Target: tRNA pseudouridine synthase A from Bacteroidota, possibly a single domain of it: MEIMPRYFLEVTYDGTPYRGWQRQPADPSVQETVELALRKALRLPALHVVGCGRTDTGVHATEYYLHFEAPTDRIINERFAHRISSMLPESIAVRRMIIVPDDAHARFSATERGYKYLINRRKDPFLANRSYMLFPALDIEAMNKACSYLIGKQDFSSFCKAGADNKTMICDVREAIWKETKEGYVFRIKADRFLRNMVRACVGTCIRIGKGEATADSMKAVLAAMDRSAAGKSVPARGLYLEHVLYPFIIPEDPNLQVDFNR

Starting nanobody, with residues numbered sequentially along the chain: QVQLQESGGGLVQAGGSLRLSCAASGRTVRFITMGWFRQAPGKEREFVAAISWNGGSTNYADSVKGRFTISRDNAKNTVYLQMNSLKPEDTAVYYCAANNVVTDPNRYNYWGQGTQVTVSS

Structure prediction before any mutation:
């Protein structure tokens, strides 16, 4: 009997050269790029990877997980993980490889996801594909008041792209906050799950409020409408980063809680 | 959530033997490495032995080579430490530890609560 251990591979990527995570017949994808490297290195031409979520064209990830299986006669160690990282383009790097429970699922086992959205107020060639340039000043206090209405378990259908195949529109948003940065602004949001395009629609709605084109309280009306047309325009993908994915079987990196016995 | 539970500790005379066991409870998991550490009163925790997932690679501290044998039963998700020719200096709390991170093989992120081993003269 062939035993097929399951592994999570943690990666980070610049989404700019890709038409998203998900493999497409004619377009470059992060999934296909990683899958081909693993197939070659393991000599498993049918190997398939399953990602923790579908990031859209141009969306980045500072923290992303996928899972795959391989037979026990394939040597998977630190040297192999380094080899995979060196085979990948500069836009994708391996962070960790973790052996996981046989029933662990990169998408369905996640208990929390988090995104950041970056805005720069001045044109910067080094941020052109990594941040959304937006000249107008934004009222952070108004936007954060509006974000207070996003917190909690509720219906987010006003922020969902039309035609999405979600079984439920209920999400439990646990954090939603704007902060000023040196370059401009950052938005951070965490929830148990997100609807398709939800974060980009939330950011667009916040920007409308931050410009003074709607009140902070209008966020309540947007949520109650249960209608995508009530929310603001989606913001560009280049400002969006998946930065947080939580699993019960992956212990967060905390140097104070870990022991390195080779030292 | 995965927990490691040690058993088999106790009091033994010098020259005697003990067999420690460590079982993972909770969800079924695989560990790239399982091992044993020990800590005597007033001393730093020290490495004792480790064994790879497939059982083919073992590593021992110099102080226990030839006297201690580590083994594992992957079907039971259990690691064993057979301790022979015990000496008073082997007296310590013995901790089971495990690692599931392939890219950091020297880091243990699962720990048991420990079991006391006392070797009397």
């Amino acid at each position: 009997m062939e035993i097929m251990p399951r592994y999570f591979l943690e990666v980070t990527y610049d989404g700019t050269p890709y038409r998203g995570w998900q493999r497409q017949p004619a377009d470059p994808s992060v999934q296909e790029t990683v899958e081909l490297a693993l197939r070659k290195a393991l000599r498993l031409p049918a190997l398939h990877v399953v990602g923790c979520g579908r990031t859209d064209t141009g969306v980045h990830a500072t923290e992303y997980y996928l899972h795959f299986e391989a037979p026990t006669d394939r040597i998977i160690n630190e040297r192999f993980a380094h080899r995979i990282s060196s085979m990948l383009p500069e836009s994708i790097a391996v962070r960790r490889m973790i052996i996981v429970p046989d029933d662990a699922h990169a998408r369905f086992s996640a208990t929390e996801r988090g995104y950041k959205y970056l805005i720069n107020r001045r044109k910067d060639p080094f941020l052109a594909n990594r941040s959304y340039m937006l000249f107008p000043a934004l009222d952070i206090e108004a936007m954060n008041k509006a974000c207070s209405y996003l917190i909690g378990k509720q219906d987010f259908s006003s922020f969902c792209k039309a035609g999405a195949d979600n079984k439920t529109m209920i999400c439990d948003v646990r954090e939603a906050i704007w902060k000023e940065t040196k370059e401009g602004y950052v938005f951070r949001i965490k929830a148990d799950r997100f609807l398709r395009n939800m974060v980009r629609a939330c950011v667009g709605t916040c920007i409308r409020i931050g410009k003074g084109e709607a009140t902070a309280d209008s966020m309540k009306a947007v949520l109650a409408a249960m209608d995508r047309s009530a929310a603001g325009k989606s913001v560009p993908a280049r400002g969006l980063y998946l930065e947080h994915v939580l699993y019960p079987f992956i212990i967060p990196e905390d140097p104070n809680l870990q022991v390195d016995f080779n030292r | 959530q995965v927990q490691l539970q040690e058993s088999g500790g106790g009091l033994v005379q010098a020259g005697g033997s003990l067999r420690l066991s460590c079982a993972a409870s909770g969800r079924t998991v695989r560990f790239i490495t399982m091992g044993w550490f020990r800590q005597a009163p007033g001393k730093e925790r020290e490495f004792v032995a480790a064994i790879s997932w497939n059982g083919g690679s073992t590593n021992y501290a110099d102080s226990v080579k030839g006297r201690f044998t580590i083994s594992r039963d992957n079907a039971k998700n259990t690691v064993y430490l057979q301790m022979n020719s015990l000496k008073p200096e082997d007296t310590a709390v013995y901790y089971c530890a495990a690692n599931n991170v392939v890219t950091d093989p020297n880091r243990y992120n699962y720990w048991g609560q420990g079991t006391q081993v006392t070797v009397s003269s």

The structures described here are computed models, and whether each edit helps or harms binding is likewise a computational prediction that no measurement has confirmed.

### Design 1: Ile32 and Thr103

The starting nanobody is the first incumbent. This design places threonine in place of Ile32 and arginine in place of Thr103. In the incumbent, Ile32 (CDR1) rests against target Ile99. Thr103 (CDR3) lies against Ala81, Arg96 and Met97, and its side chain hydrogen-bonds to the backbone of Met97.

Next to the incumbent, the variant with both edits is predicted to bind the target much worse, so the incumbent stays. The model gives no reliable placement for either new side chain. Arginine is long and positively charged, and probably sits poorly beside the target's own Arg96, but the two edits cannot be separated.

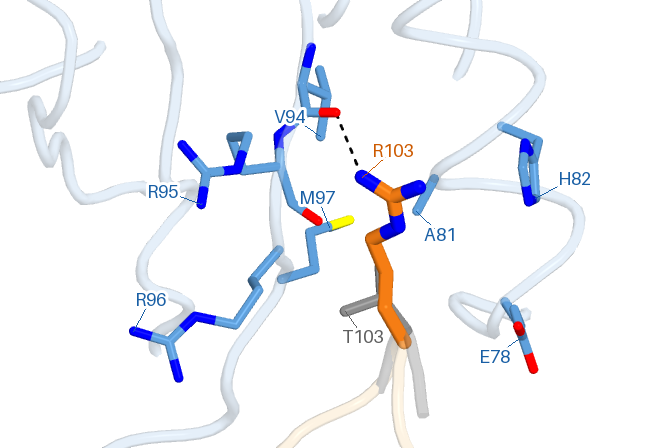
Arginine in place of Thr103, with the old side chain in gray, the new one in orange and target residues, including Ala81, Arg96 and Met97, in blue. These views use one predicted model apiece and draw its polar contacts as dashes; the text follows the consensus of the predictions, so the two can differ.

### Design 2: Val102

Isoleucine in place of Val102 is the only edit. Val102, in CDR3, contacts target Tyr7, Ile76, Asn77 and Met97, and its backbone hydrogen-bonds with the backbone of Met97.

Following this edit, the binder is predicted to bind the target about as strongly as before, and the incumbent is kept. Ile102 retains every one of these contacts, including the backbone bond. The likely reason for the small effect is that isoleucine is simply a slightly larger aliphatic residue.

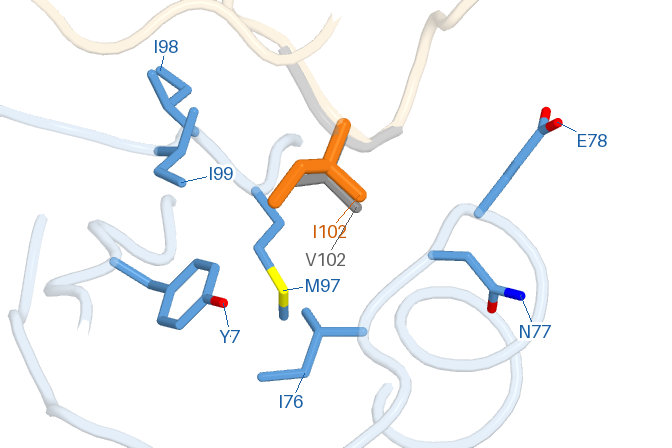
Isoleucine in place of Val102, drawn with target residues including Tyr7, Ile76, Asn77 and Met97.

### Design 3: Asn100 and Arg107

Two CDR3 edits come together: aspartate in place of Asn100 and lysine in place of Arg107. The backbone of Asn100 hydrogen-bonds with that of target Ile99. Arg107 forms a salt bridge with Glu253 and lies against Gln258.

In silico, the pair of edits should lower affinity for the target by a wide margin, and the incumbent stands. Neither new residue can be placed with confidence. Lysine keeps the positive charge, so charge loss cannot explain a fault there. Aspartate adds a negative charge beside hydrophobic Ile99, which may be costly.

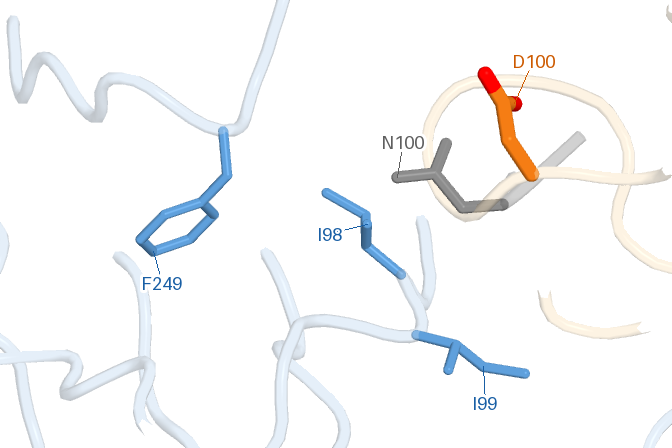
Aspartate in place of Asn100, drawn with target residues Ile98, Ile99 and Phe249.

### Design 4: Trp53 and Asn100

Here threonine stands in place of Trp53 and phenylalanine in place of Asn100. Trp53, in CDR2, covers target Thr72, while Asn100 supplies the backbone hydrogen bond to Ile99.

Per the model, predicted binding after these edits moves sharply downward relative to the incumbent, which is retained. Neither replacement has a dependable modelled position. Threonine is far smaller than tryptophan and probably covers less of the target, while phenylalanine gives up the polarity of asparagine for bulk. The shares of the two are unknown.

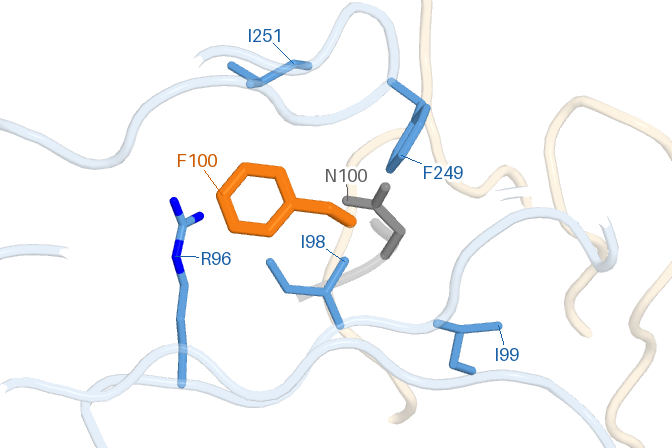
Phenylalanine in place of Asn100, drawn with target residues including Arg96, Ile98, Ile99 and Ile251.

### Design 5: Tyr108

Phenylalanine in place of Tyr108 removes a single hydroxyl group. Tyr108, in CDR3, sits against target Phe261.

On this prediction, the edit would make binding no different, and the incumbent is unchanged. Phe108 still contacts Phe261. Elsewhere, Phe31 gains contact with Ile99, while the salt bridge from Arg30 to Asp102 and the contact of Val102 with Tyr7 disappear. The aromatic ring, rather than the hydroxyl, seems to be what matters at position 108.

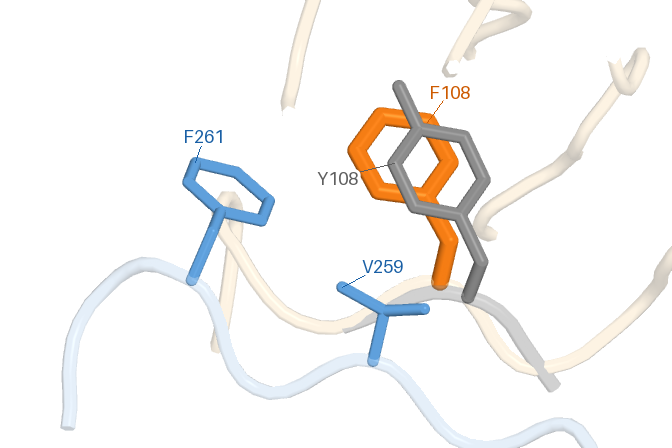
Phenylalanine in place of Tyr108, drawn with target residues Val259 and Phe261.

### Design 6: Arg30 and Thr103

This design carries glutamine in place of Arg30 and leucine in place of Thr103. Arg30 (CDR1) lies against target Pro5 and Ile99 and pairs its charge with Asp102. Thr103 contacts Ala81, Arg96 and Met97, with its side chain hydrogen-bonded to the Met97 backbone.

Next to the incumbent, this double variant is predicted to bind the target far worse, and it is set aside. The model does not settle either side chain. Glutamine has no charge to offer Asp102, and leucine cannot form a side-chain hydrogen bond; either loss, or both, may contribute.

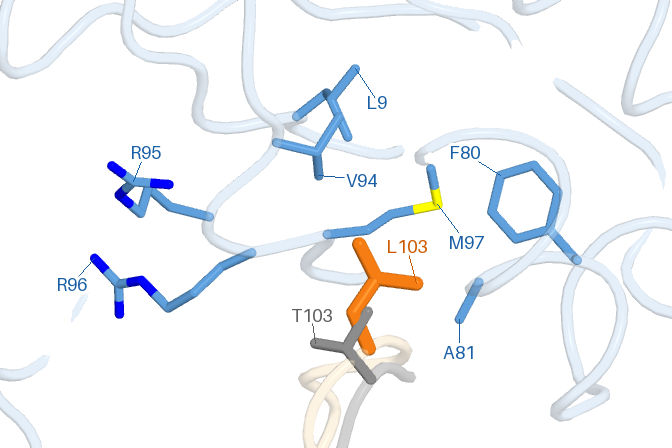
Leucine in place of Thr103, drawn with target residues including Ala81, Arg96 and Met97.

### Design 7: Val102 and Asn106

Threonine in place of Val102 is combined with serine in place of Asn106. Val102 touches Tyr7, Ile76, Asn77 and Met97 and makes its backbone bond to Met97. Asn106, also in CDR3, contacts Phe261 and Asn262 and hydrogen-bonds to Asn262.

Following these edits, the binder is predicted to bind the target much more weakly, so the incumbent continues. Both new positions are left unresolved. Threonine is close to valine in size but more polar, which probably suits the mostly hydrophobic surroundings less well, and serine is shorter than asparagine.

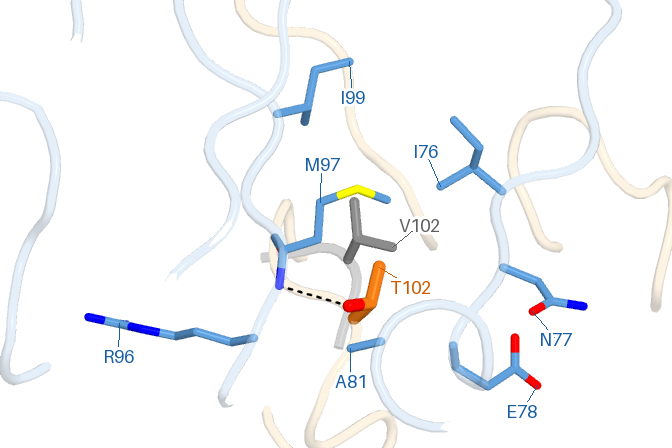
Threonine in place of Val102, drawn with target residues including Ile76, Asn77, Met97 and Ile99.

### Design 8: Arg30 and Pro105

Isoleucine in place of Arg30 meets lysine in place of Pro105. Arg30 contacts Pro5 and Ile99 and forms the salt bridge with Asp102. Pro105, in CDR3, rests on target Glu78.

In silico, the two edits together should lower affinity for the target, and the incumbent remains. No trustworthy position emerges for either residue. Isoleucine cannot replace the charge pairing with Asp102, a plausible cost. Lysine might have been expected to attract Glu78, so simple charge matching does not account for the result at position 105.

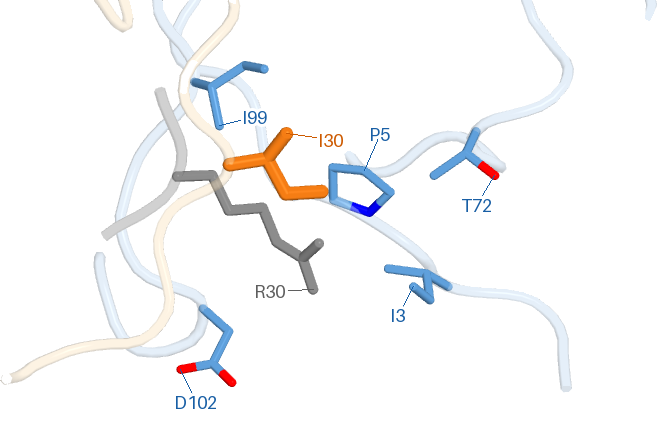
Isoleucine in place of Arg30, drawn with target residues including Pro5, Thr72, Ile99 and Asp102.

### Design 9: Asn100

Valine in place of Asn100 is tested alone. The contact at stake is the backbone hydrogen bond between this residue and target Ile99.

Per the model, predicted binding after this edit, relative to the incumbent, moves downward, and the incumbent is kept. With no partner edit, the loss belongs to position 100. Valine still has a backbone able to hydrogen-bond, so the listed contact does not explain the result by itself; the missing polar side chain is the likeliest difference.

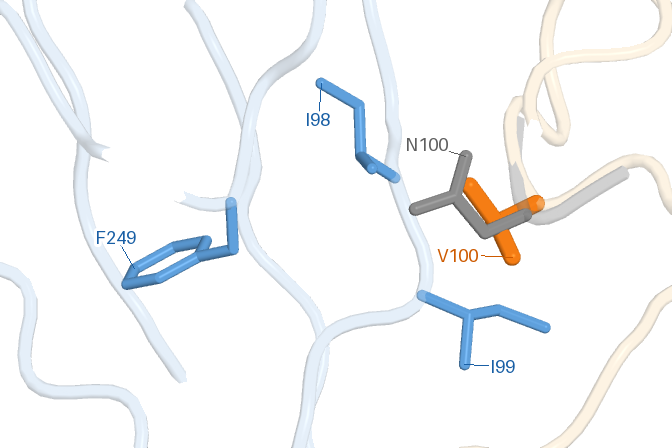
Valine in place of Asn100, drawn with target residues Ile98, Ile99 and Phe249.

### Design 10: Thr28 and Tyr110

Aspartate in place of Thr28 is paired with glutamine in place of Tyr110. Thr28, in CDR1, makes only marginal contact with target Pro101 and Asp102. Tyr110, in CDR3, contacts Ile251, and its side chain hydrogen-bonds to the backbone of Phe249.

On this prediction, the paired edits would make binding weaker, and neither is carried forward. The new side chains have no clear modelled location. Aspartate probably brings unwelcome negative charge near Asp102, and glutamine lacks the aromatic ring that tyrosine sets against Ile251.

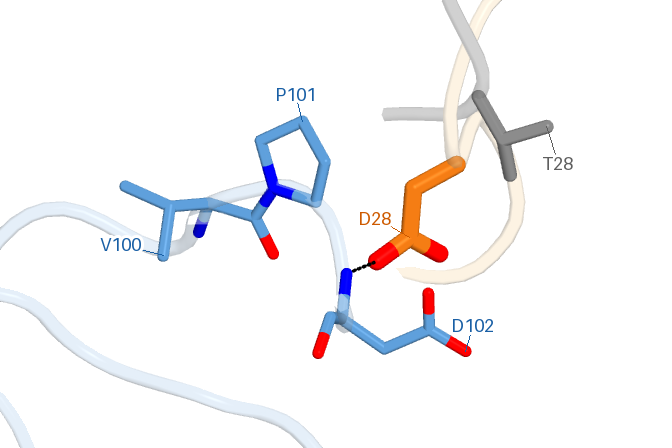
Aspartate in place of Thr28, drawn with target residues Val100, Pro101 and Asp102.

### Design 11: Asn100 and Val102

Glycine in place of Asn100 and proline in place of Val102 alter two nearby CDR3 residues. Both make backbone hydrogen bonds to the target, Asn100 with Ile99 and Val102 with Met97, and Val102 adds its side-chain contacts.

Next to the incumbent, the variant with glycine and proline is predicted to bind the target far worse, leaving the incumbent in place. Neither residue is positioned reliably. Glycine is flexible and has no side chain, while proline is rigid and limited in backbone hydrogen bonding, so the pairing with the target strand is probably disturbed.

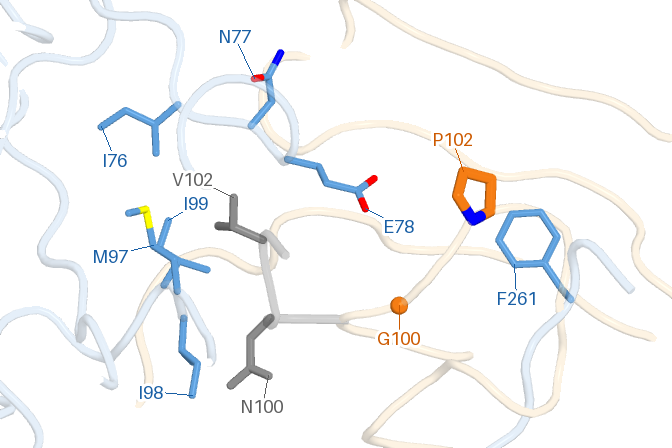
Proline in place of Val102 and glycine in place of Asn100, with the variant laid onto the earlier design's pose, near target residues including Asn77, Met97 and Ile99.

### Design 12: Ile32

Phenylalanine in place of Ile32 is a single edit in CDR1. Ile32 sits against target Ile99.

Following this edit, the binder is predicted to bind the target more strongly, and it becomes the incumbent. Phe32 keeps the contact with Ile99, probably over a larger hydrophobic surface. Around it, Phe31 now reaches Thr72, Thr28 meets Pro101, and Arg27 switches its salt bridge from Asp103 to Asp102, while Arg30 loses its own.

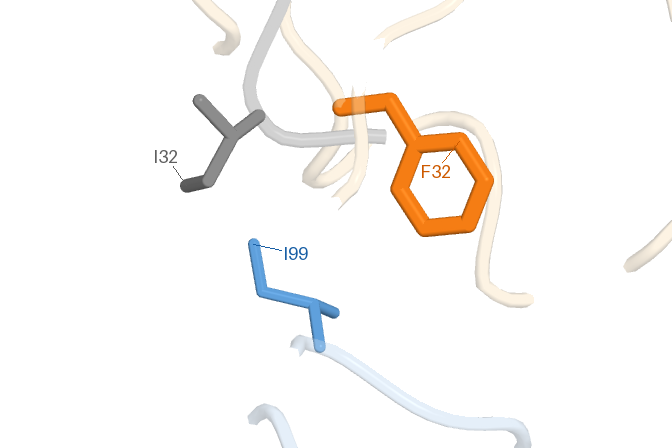
Phenylalanine in place of Ile32, drawn with target residue Ile99.

### Design 13: Phe31 and Val102

Built on the new incumbent, this design has tyrosine in place of Phe31 and isoleucine in place of Val102. Phe31 (CDR1) contacts target Ile3, Pro5, Thr72 and Ile99. Val102 now touches Ile76, Asn77 and Ile99 and keeps its backbone bond to Met97.

In silico, this combination should lower affinity for the target, and the incumbent holds. Ile102 keeps the backbone bond and gains contact with Tyr7 and Met97, whereas Tyr31 loses Ile3. The added hydroxyl may be poorly suited to this greasy patch, though the pair does not prove it.

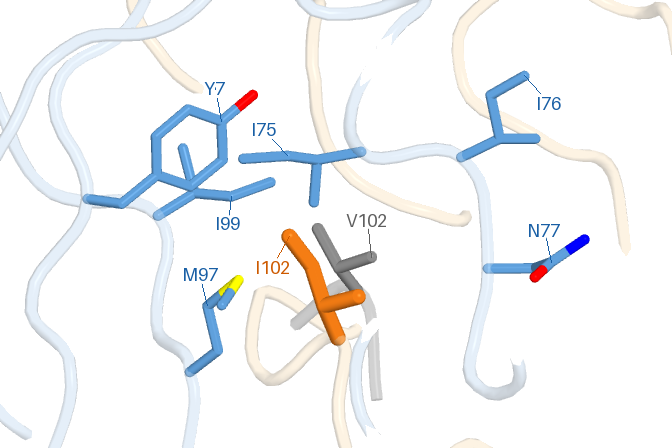
Isoleucine in place of Val102, drawn with target residues including Tyr7, Asn77, Met97 and Ile99.

### Design 14: Val102 and Asn109

Isoleucine in place of Val102 returns, now with tyrosine in place of Asn109. Val102 has the contacts just described; Asn109, in CDR3, lies against target Ile251.

Per the model, predicted binding after these edits moves upward relative to the incumbent, and both are carried forward. Ile102 again reaches Tyr7 and Met97 while keeping the backbone bond, and Tyr109 contacts Gln258. Both new residues are larger and probably cover more of the target, but their separate contributions are not resolved.

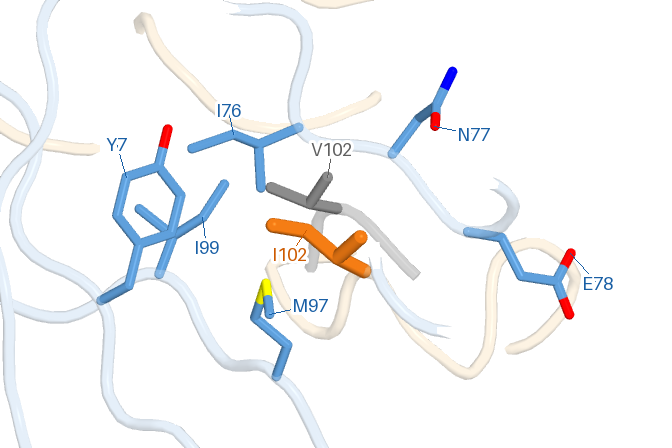
Isoleucine in place of Val102, drawn with target residues including Tyr7, Ile76, Met97 and Ile99.

### Design 15: Trp53 and Thr103

Asparagine in place of Trp53 accompanies aspartate in place of Thr103. Trp53 covers Thr72. Thr103 contacts Arg96 and Met97, and its side chain hydrogen-bonds to the Met97 backbone.

On this prediction, the two edits would make binding weaker, and the incumbent is retained. The modelled pose shifts, and both new residues are left with only slight contact with Glu78. Aspartate and Glu78 are both negatively charged, a likely penalty, while asparagine lacks the broad aromatic surface of tryptophan.

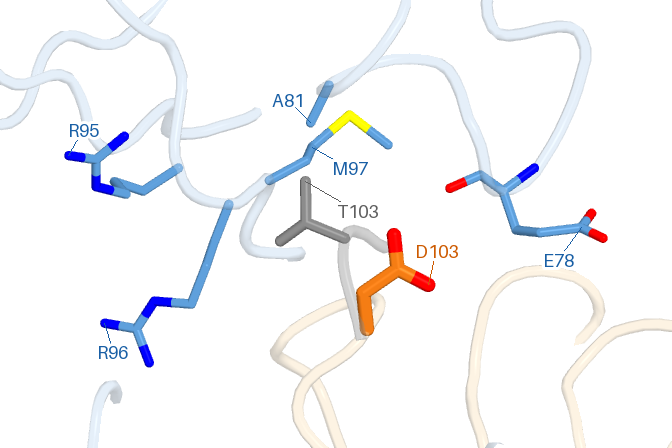
Aspartate in place of Thr103, drawn with target residues including Glu78, Arg96 and Met97.

### Design 16: Arg27 and Asp104

Serine replaces two charged residues, standing in place of both Arg27 and Asp104. Arg27, in CDR1, forms a salt bridge with target Asp102. Asp104, in CDR3, lies close to Asp260, which carries the same negative charge.

Next to the incumbent, the variant with both serines is predicted to bind the target better, and it becomes the incumbent. Neither serine holds a steady contact. Tyr109 gains a hydrogen bond to Glu253, and the backbone of Asn106 bonds with that of Phe261. Relief of the repulsion at Asp260 may outweigh the lost salt bridge.

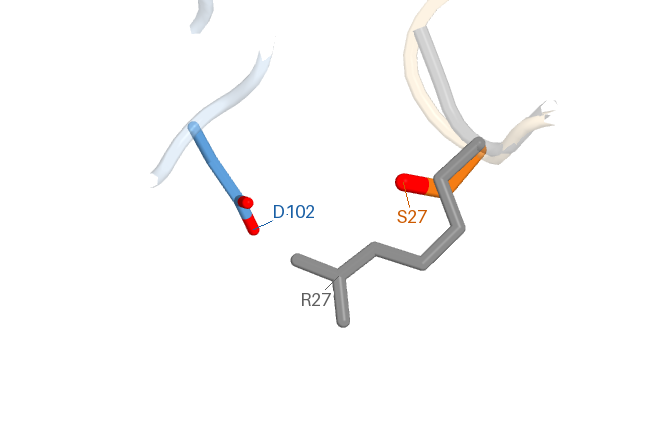
Serine in place of Arg27, drawn with target residue Asp102.

### Design 17: Arg107

Alanine in place of Arg107 is a single edit. Arg107 forms the salt bridge with Glu253 and lies against Asp260.

Following this edit, the binder is predicted to bind the target more weakly, and the incumbent stays. Ala107 only grazes Glu253, Leu257 and Gln258. Phe37 loses Phe261, Tyr109 loses Gln258, and the Asn106 backbone bond moves from Phe261 to Val259. The missing positive charge beside two acidic residues is the likely root of the loss.

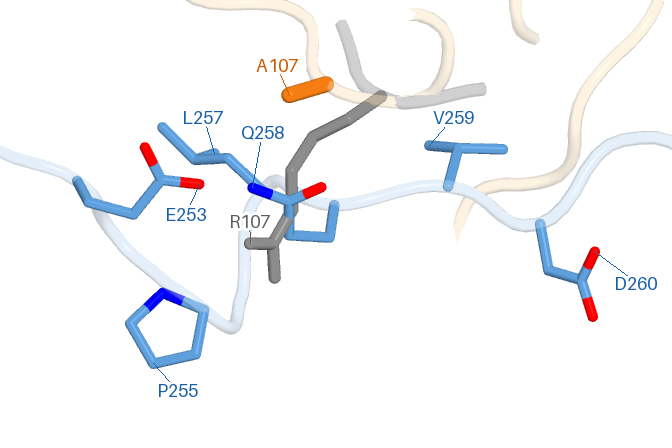
Alanine in place of Arg107, drawn with target residues including Glu253, Gln258 and Asp260.

### The final design

The best design overall is the one from Design 16. It carries phenylalanine in place of Ile32, isoleucine in place of Val102, tyrosine in place of Asn109, and serine in place of Arg27 and Asp104. It is predicted to bind far better than the starting nanobody, and its modelled interface is confident.

Final nanobody: QVQLQESGGGLVQAGGSLRLSCAASGSTVRFFTMGWFRQAPGKEREFVAAISWNGGSTNYADSVKGRFTISRDNAKNTVYLQMNSLKPEDTAVYYCAANNVITSPNRYYYWGQGTQVTVSS

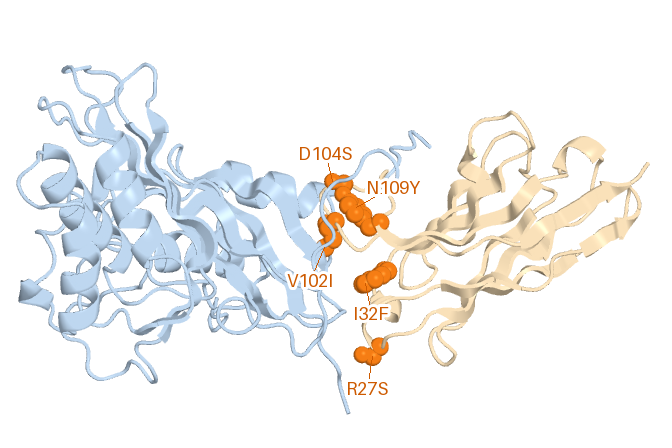
The whole final complex, with the target in pale blue, the binder in pale orange and the side chains that differ from the start as orange spheres.

### What this target wants from a binder

The predictions favor a CDR3 that runs along the target strand from Arg96 to Ile99. Position 102 wants a mid-sized aliphatic side chain with its backbone bonded to Met97: isoleucine is tolerated alone and belongs to an improved pair, while threonine and proline appear only in losing pairs. Position 100 favors asparagine. Valine alone weakens predicted binding, and aspartate, phenylalanine and glycine fare badly in combination. Threonine at 103 looks well matched to the Met97 backbone; arginine, leucine and aspartate all accompany losses, though never alone.

Around Ile99, the predictions favor aromatic, hydrophobic CDR1 residues. Phenylalanine at 32 is a clear single-edit gain, and phenylalanine at 31 seems preferable to tyrosine, with some doubt because that test was paired. Tryptophan at 53 is probably worth keeping over Thr72, since both smaller replacements sit in losing pairs.

Near Glu253 and Asp260, position 107 wants a positive charge. Alanine costs predicted affinity; lysine remains unresolved, as it was tried only beside an edit at 100. Position 108 needs an aromatic ring against Phe261 but not its hydroxyl, and tyrosine at 109 can reach Gln258 and Glu253.

What to avoid is added negative charge facing the target's acidic residues, including Glu78, Asp102 and Asp260. Removing Asp104 fits that view, although it came with the loss of Arg27, whose salt bridge appears dispensable in that setting. The paired edits at 28, 30, 105, 106 and 110 all coincide with weaker predicted binding, so keeping the original residues there is the cautious choice rather than a proven need.